An arginine on a β-strand of the tail terminator from Actinomycetes lends its positive charge to an otherwise largely uncharged stretch of sheet. A second arginine and a loop bearing a phenylalanine also belong to this site, which is the target of a 66-residue minibinder.

Target sequence: MQDSFLLPDTEAIALEALREYVPLLGEDPINYVVKMPDEWYHLMPVVMVRRTAGTAEHSSYLDQAVFTVHCFASSRRDASLLSRMVRKGLVDAAKAPFVSKTEGGSMFHFREIGGPFYSAGNDNVHHPDVFRFVASYQLMFRPVV

Starting binder: DDFDQYNFPGMPDDEARAVLAALRANPSAMEKLRSSARGPSAEFRADGHTYFAVRDDNEVFVYRLP

Co-folded model of the target and the binder:
Amino acid sequence: MQDSFLLPDTEAIALEALREYVPLLGEDPINYVVKMPDEWYHLMPVVMVRRTAGTAEHSSYLDQAVFTVHCFASSRRDASLLSRMVRKGLVDAAKAPFVSKTEGGSMFHFREIGGPFYSAGNDNVHHPDVFRFVASYQLMFRPVV
Amino acid sequence: DDFDQYNFPGMPDDEARAVLAALRANPSAMEKLRSSARGPSAEFRADGHTYFAVRDDNEVFVYRLP
């Protein structure tokens, strides 16, 4: 049935999956973004997900995407926990697999490129209560008709 | 140089220094990372290992692949 299709918005699908699987850090809603908002230091916990690599190597049907995920929280323990919950959420969503309700695609086949590592950015100099864990994950995407 | 920060998550310092030098000496990899294309990344080899670099804004993250 599928010939050549517009590949789905992989960032939108990944964020949709994370909002469903990992909505909260404890009792706090997690803010999922593709771009850090103004005043984001007051919006933590924040998770930024950006596609930083990928190829449709085998056709217009499969999209292999690598995401770099930044997890920010107001303590190192919380940022570490957030990053591990996000990793687990992506693993679980990909195993289902996750079928987007809005983007006409599904997400499957989780692979870890590099697991969560503490990486303080320049923001810690001015905001000593900002802690960041960073990871990169690969996921496969395909259209759903 | 070209980017604000290079990150080598989980990599020992001596390996990270060698890998950074190898990356900077690789014009093809550096060109791919400078690209304005969505998802700038490069695979490259150093000291018998394969590495994968991704750029997110002006930060670069370098991973060793299996």

All structures and binding effects here are computed predictions, and none has been measured. Each round makes substitutions in the baseline, the best binder so far. Residues belong to the binder unless marked as the target's.

## Round 1

How does Pro40→Gly + Arg55→Glu + Glu59→Ile look for binding? Very poor: predicted binding deteriorates sharply, and the variant cannot be placed reliably. Pro40, in a loop, and Arg55, on strand 3, only graze target Thr52. Glu59 on strand 4 forms a salt bridge with target Arg132, which isoleucine cannot do, making it a plausible culprit.

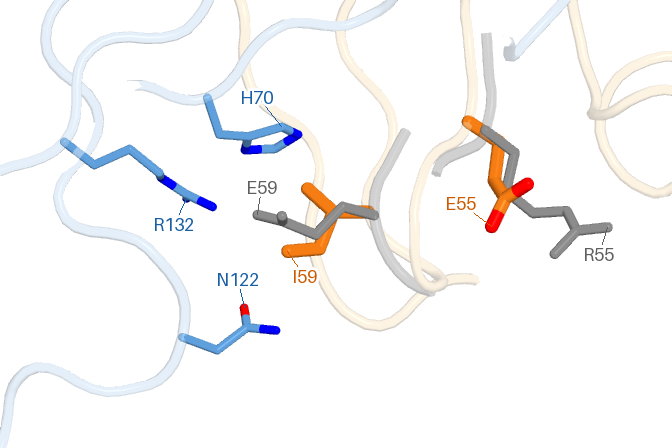
Glu59→Ile and Arg55→Glu near target His70, Asn122 and Arg132, with old side chains gray, new ones orange and target residues blue. The close-ups each come from a single predicted structure, whose polar contacts are dashed; the discussion ignores those that don't recur across predictions.

## Round 2

Is complex formation favoured or disfavoured by Phe52→Leu + Glu59→Met? Strongly disfavoured in the model, which finds no dependable arrangement. Phe52 on strand 3 rests against target Ala53, and leucine offers less surface. Methionine, meanwhile, has no charge for target Arg132. Either loss could matter.

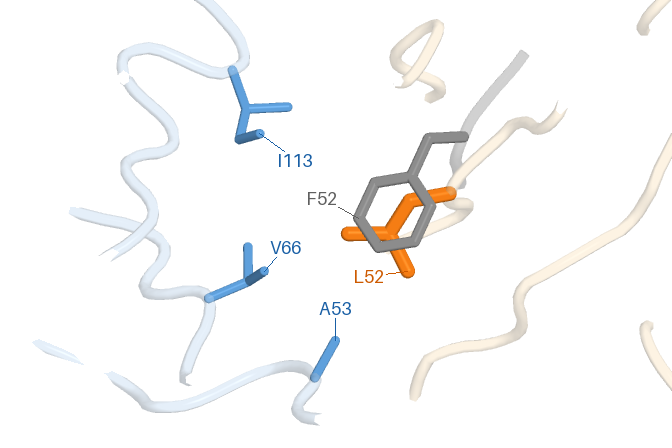
Phe52→Leu beside target Ala53, Val66 and Ile113.

## Round 3

Is Pro9→Tyr + Arg55→Leu a better, worse or equivalent binder? Predicted to be worse, with its placement uncertain. Pro9 lies in a loop against target Phe117, whereas Arg55 hardly reaches the target. Proline stacks well on aromatic rings and stiffens loops, and tyrosine may be a poor stand-in.

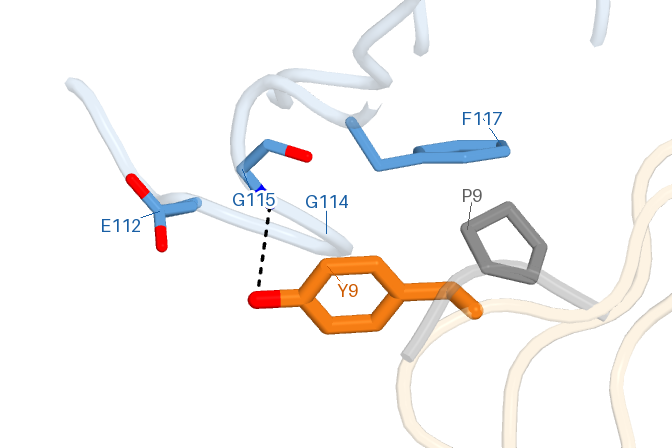
Pro9→Tyr near target Gly114, Gly115 and Phe117.

## Round 4

What does Phe52→Val + Asp56→Ser + Pro66→Ile do for binding? Predicted binding falls steeply, and no convincing complex emerges. Asp56 on strand 3 pairs its charge with target Arg50, hydrogen-bonds to target His70 and touches target Thr52. Serine cannot keep that salt bridge, and valine removes the ring at 52. Terminal Pro66 has no lasting contact to lose.

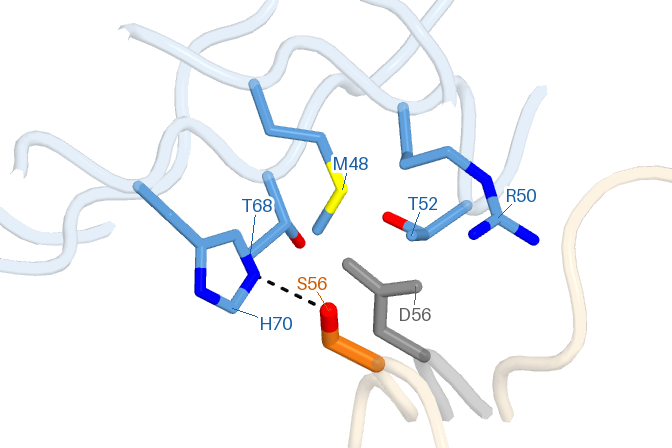
Asp56→Ser among target Arg50, Thr52, Thr68 and His70.

## Round 5

Does Gln5→Asn + Gly39→Ala favour or disfavour the complex? It is predicted to disfavour it, leaving the binder's position unresolved. Gln5 on strand 1 skims target Ser119 and Arg132, and loop residue Gly39 skims target Arg51, Thr52 and Ala53. Such faint contacts do not explain the decline.

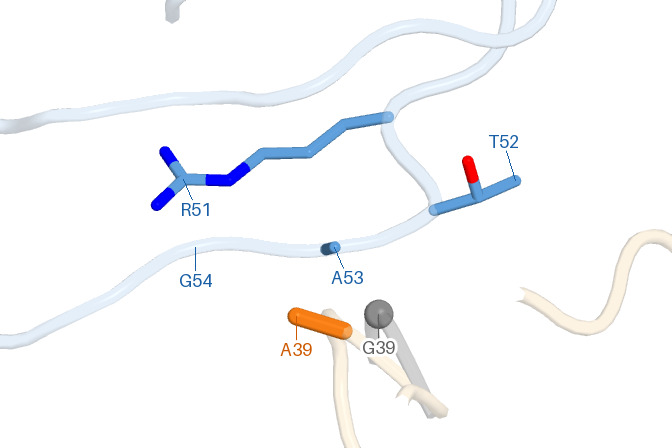
Gly39→Ala beside target Arg51, Thr52 and Ala53.

## Round 6

Evaluate Arg55→Asn + Asp57→Glu: better, worse or equivalent? About equivalent, by prediction. Asn55 remains marginal to target Thr52. The longer Glu57 reaches from its loop to form a salt bridge with target Arg50, but Arg38 now sits near the like-charged target Arg51, perhaps offsetting the gain. The starting design remains the baseline.

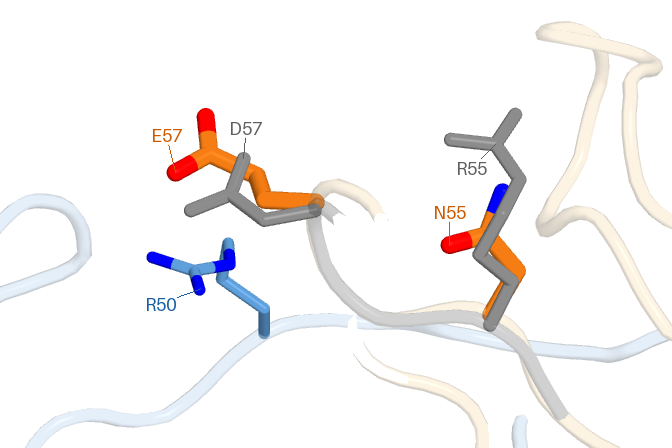
Asp57→Glu and Arg55→Asn with target Arg50.

## Round 7

How does Asn7→Arg + Pro40→Gly look for binding? Promising: predicted binding improves, and this becomes the baseline. Gly40 makes a backbone hydrogen bond with target Thr52, plausibly because glycine has the amide hydrogen and flexibility that proline lacks. Phe52 shifts from target Ala53 to target Ile113.

There are apparent costs. Arg7 on strand 1 gives up a hydrogen bond to target Ser119 and approaches target Arg132, while Arg38 nears target Arg50. The backbone bond is the likelier benefit, though Gly40 did not rescue the combination in round 1.

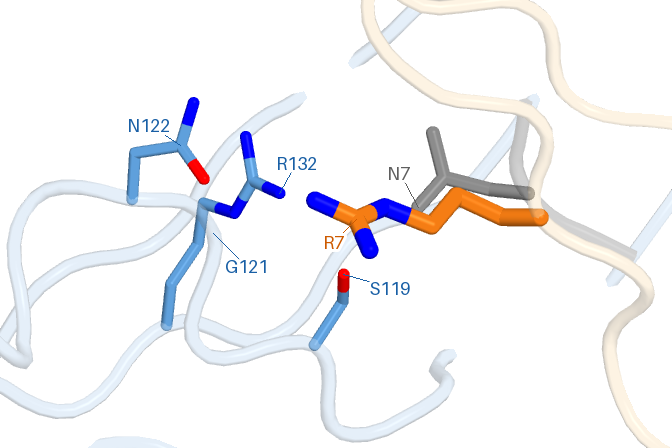
Asn7→Arg near target Ser119, Asn122 and Arg132.

## Round 8

Is complex formation favoured or disfavoured by Gly40→Lys + Asp56→Gly? Heavily disfavoured, the model suggests, with no trustworthy fit. Glycine at 56 discards the side chain that engages target Arg50, Thr52, Thr68 and His70. Lysine at 40 may also disturb the backbone bond, and it adds positive charge near an already positive patch.

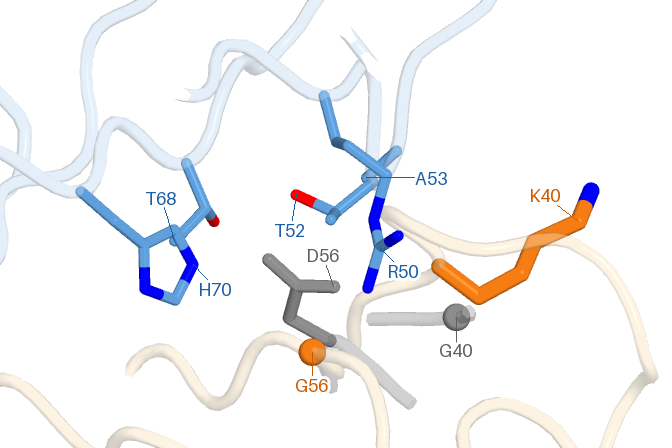
Asp56→Gly and Gly40→Lys, laid onto the earlier design's pose, near target Arg50, Thr52 and His70.

## Round 9

Does Gln5→Ser + Val54→Gln make a better, worse or equivalent binder? A worse one, as modelled. On strand 3, Gln54 replaces valine's light touch with hydrogen bonds to target Thr52, Thr68 and Ser136. However, Ser5 loses glutamine's bond to target Asn122, Tyr63 loses its bond to target Ser136, and Phe61 leaves target Thr68. New hydrogen bonds may bring little when they displace existing contacts.

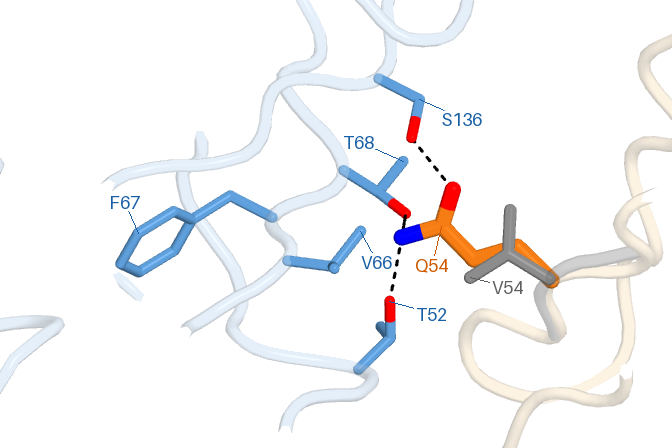
Val54→Gln among target Thr52, Thr68 and Ser136.

## Round 10

What is the outlook for Gly10→Val + Phe52→Ile + Tyr63→Val? Very poor: predicted binding drops a long way, and the binder finds no settled position. Phe52 covers target Val66 and Ile113, while Tyr63 on strand 4 lies over target Ile113, Gly114 and Ser136. Smaller, branched side chains probably leave this surface underfilled. Gly10 has no regular contact, though valine could strain its loop.

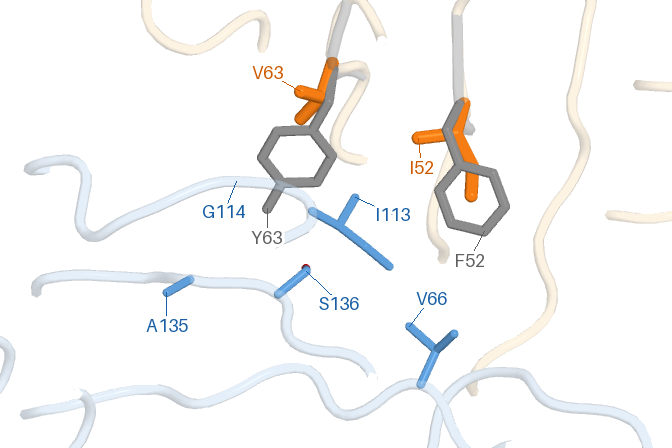
Tyr63→Val and Phe52→Ile, laid onto the earlier design's pose, near target Val66, Ile113 and Ser136.

## Round 11

Is the complex favoured or disfavoured by Arg55→His + Asp56→Glu? Strongly disfavoured, according to the prediction. His55 stays peripheral, Glu56 keeps aspartate's partners, and Asp57 even gains a salt bridge to target Arg50. Yet Glu59 parts from target Arg132 and Phe61 from target Thr68. The longer acid may nudge the neighbouring strand out of place.

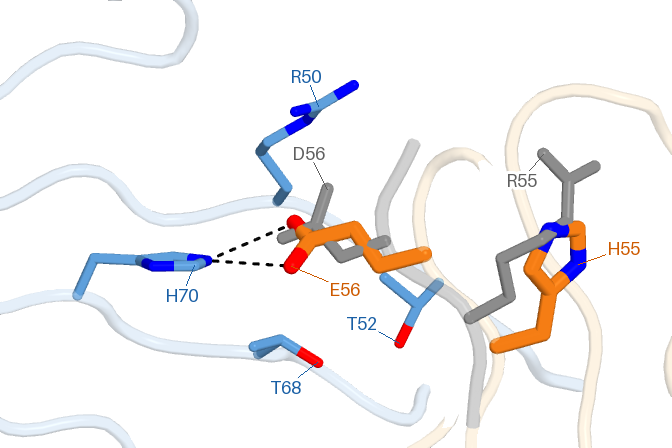
Asp56→Glu and Arg55→His near target Arg50, Thr52, Thr68 and His70.

## Round 12

Evaluate Gly39→Ser + Tyr63→Phe: better, worse or equivalent? Predicted to be better, so both substitutions join the baseline. Ser39 sits more firmly against target Thr52. Phe63 gives up tyrosine's hydrogen bond to target Ser136 and its contact with target Ile113, but keeps touching Ser136 and Gly114 and reaches target Phe117 and Ala135. The ring therefore seems to matter more than the hydroxyl.

Elsewhere, Arg7 bonds to target Asn122, Pro9 meets target Ser119 and Phe61 meets target Arg132. Neither substitution can claim the gain alone.

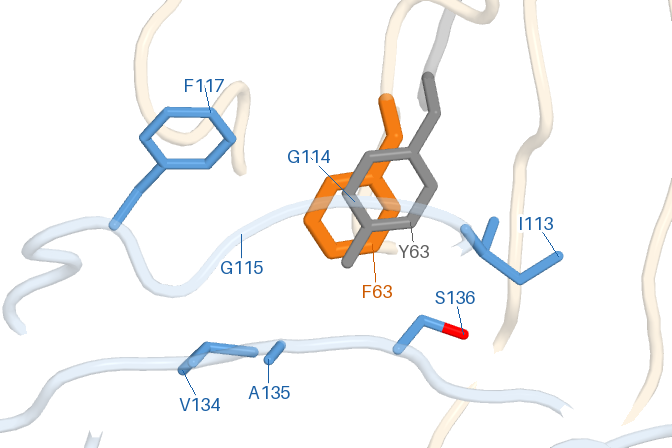
Tyr63→Phe against target Gly114, Phe117, Ala135 and Ser136.

## Round 13

How does Arg38→Asn + Glu59→Met + Leu65→Met look for binding? Predicted binding deteriorates badly, with no credible docking. Loop residues Arg38 and Leu65 have little steady contact here. As in rounds 1 and 2, replacing Glu59 removes the charge that complements target Arg132, which strengthens the case for an acid at this position.

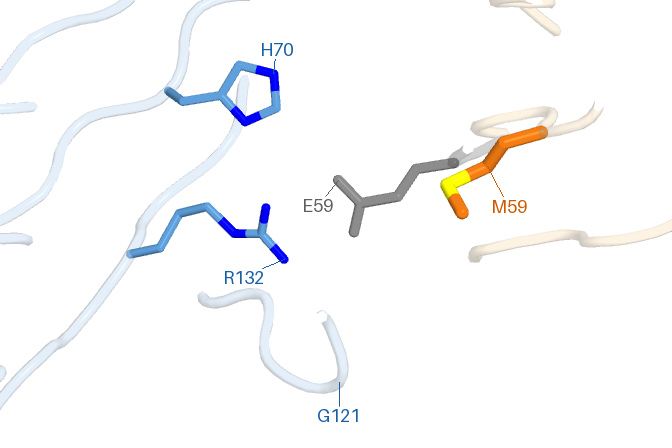
Glu59→Met near target His70, Gly121 and Arg132.

## Round 14

Does Pro9→Ala + Phe63→Val favour or disfavour complex formation? It greatly disfavours it in the model, and the binding geometry is uncertain. Both original rings touch target Phe117, with Pro9 also against target Ser119 and Phe63 over target Gly114. Shrinking them together probably uncovers much of this loop.

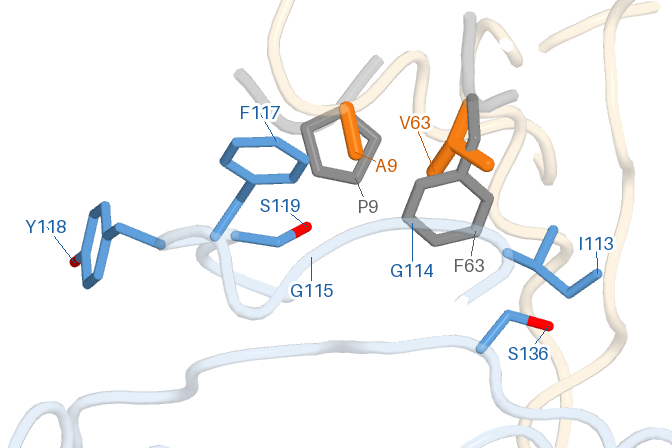
Phe63→Val and Pro9→Ala, laid onto the earlier design's pose, near target Gly114, Phe117 and Ser119.

## Round 15

Is Phe3→Tyr + Arg34→Asn + Asn58→Asp a better, worse or equivalent binder? Better, by prediction, and all three are carried forward. Positions 3 and 58 are in loops and 34 is in helix 2. None holds a contact with the target before or after, so contacts cannot explain the gain. A more negative binder might suit the site's arginines, but that is conjecture.

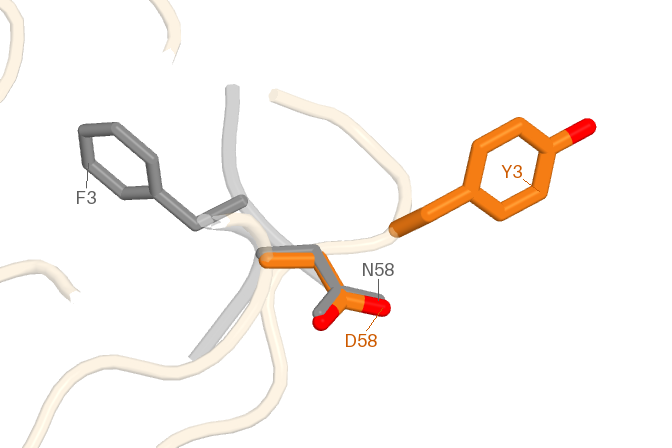
Phe3→Tyr and Asn58→Asp, with the old binder laid onto the new pose and no target residue close enough to draw.

## Round 16

How does Met11→Leu + Ala37→Pro look for binding? Unremarkable, with predicted binding essentially unchanged. Both loop positions stay clear of the interface. Leu65 gains contact with target Ile113 to no evident benefit, and the baseline stands.

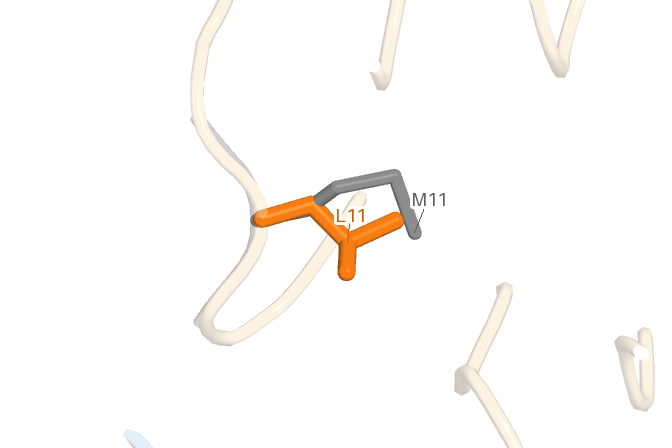
Met11→Leu, with no target residue near enough to show.

## Round 17

Is complex formation favoured or disfavoured by Ser39→Gly + Gly40→Pro? Disfavoured, as computed. Restoring the starting residues loosens position 39 against target Thr52 and removes the backbone hydrogen bond from position 40. This suggests that the loop contributed to the earlier gains, without separating its two residues.

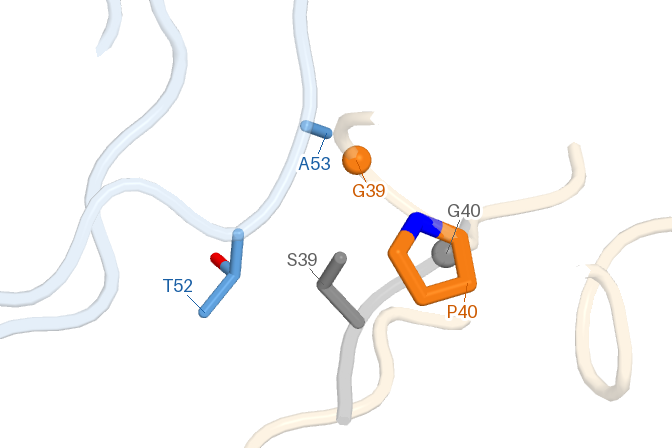
Ser39→Gly and Gly40→Pro beside target Thr52 and Ala53, with the old binder laid onto the new pose.

## What the target wants

The best design is that of round 15, carrying Phe3→Tyr + Asn7→Arg + Arg34→Asn + Gly39→Ser + Pro40→Gly + Asn58→Asp + Tyr63→Phe. It is predicted to bind far better than the start, with a confidently modelled interface.

Final binder: DDYDQYRFPGMPDDEARAVLAALRANPSAMEKLNSSARSGSAEFRADGHTYFAVRDDDEVFVFRLP

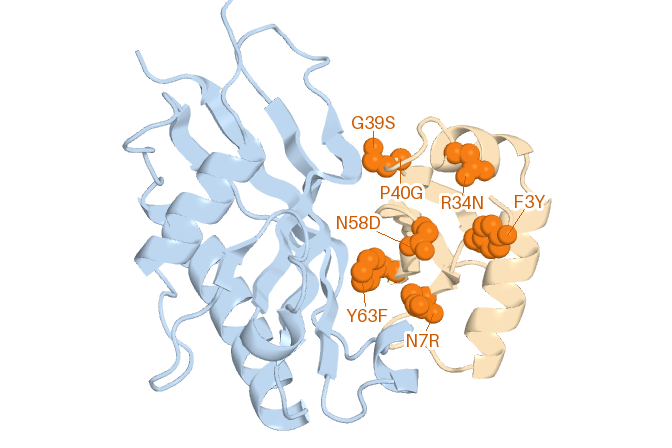
The final complex, with the target pale blue, the binder pale orange and side chains that differ from the start as orange spheres.

Because substitutions always came in groups, preferences at single positions are inferences. The predictions favour an acid for each of the site's arginines: the short Asp56 for target Arg50 and His70, and Glu59 for target Arg132. They favour aromatic rings on the binder's strands, with Phe52 on target Val66 and Ile113, Phe63 across target Gly114, Phe117 and Ala135, and the never-varied Phe61 over target Thr68, His70 and Val134. Pro9 suits target Phe117, while Ser39, Gly40 and Val54 fit along target Thr52.

The predictions count against neutralising either acid, lengthening Asp56, replacing Pro9, trading the rings at 52 or 63 for aliphatic side chains, or returning proline to 40. Arg7 and Arg38 are tolerated near like charges, but extra hydrogen bonds and salt bridges are best avoided where they displace established contacts.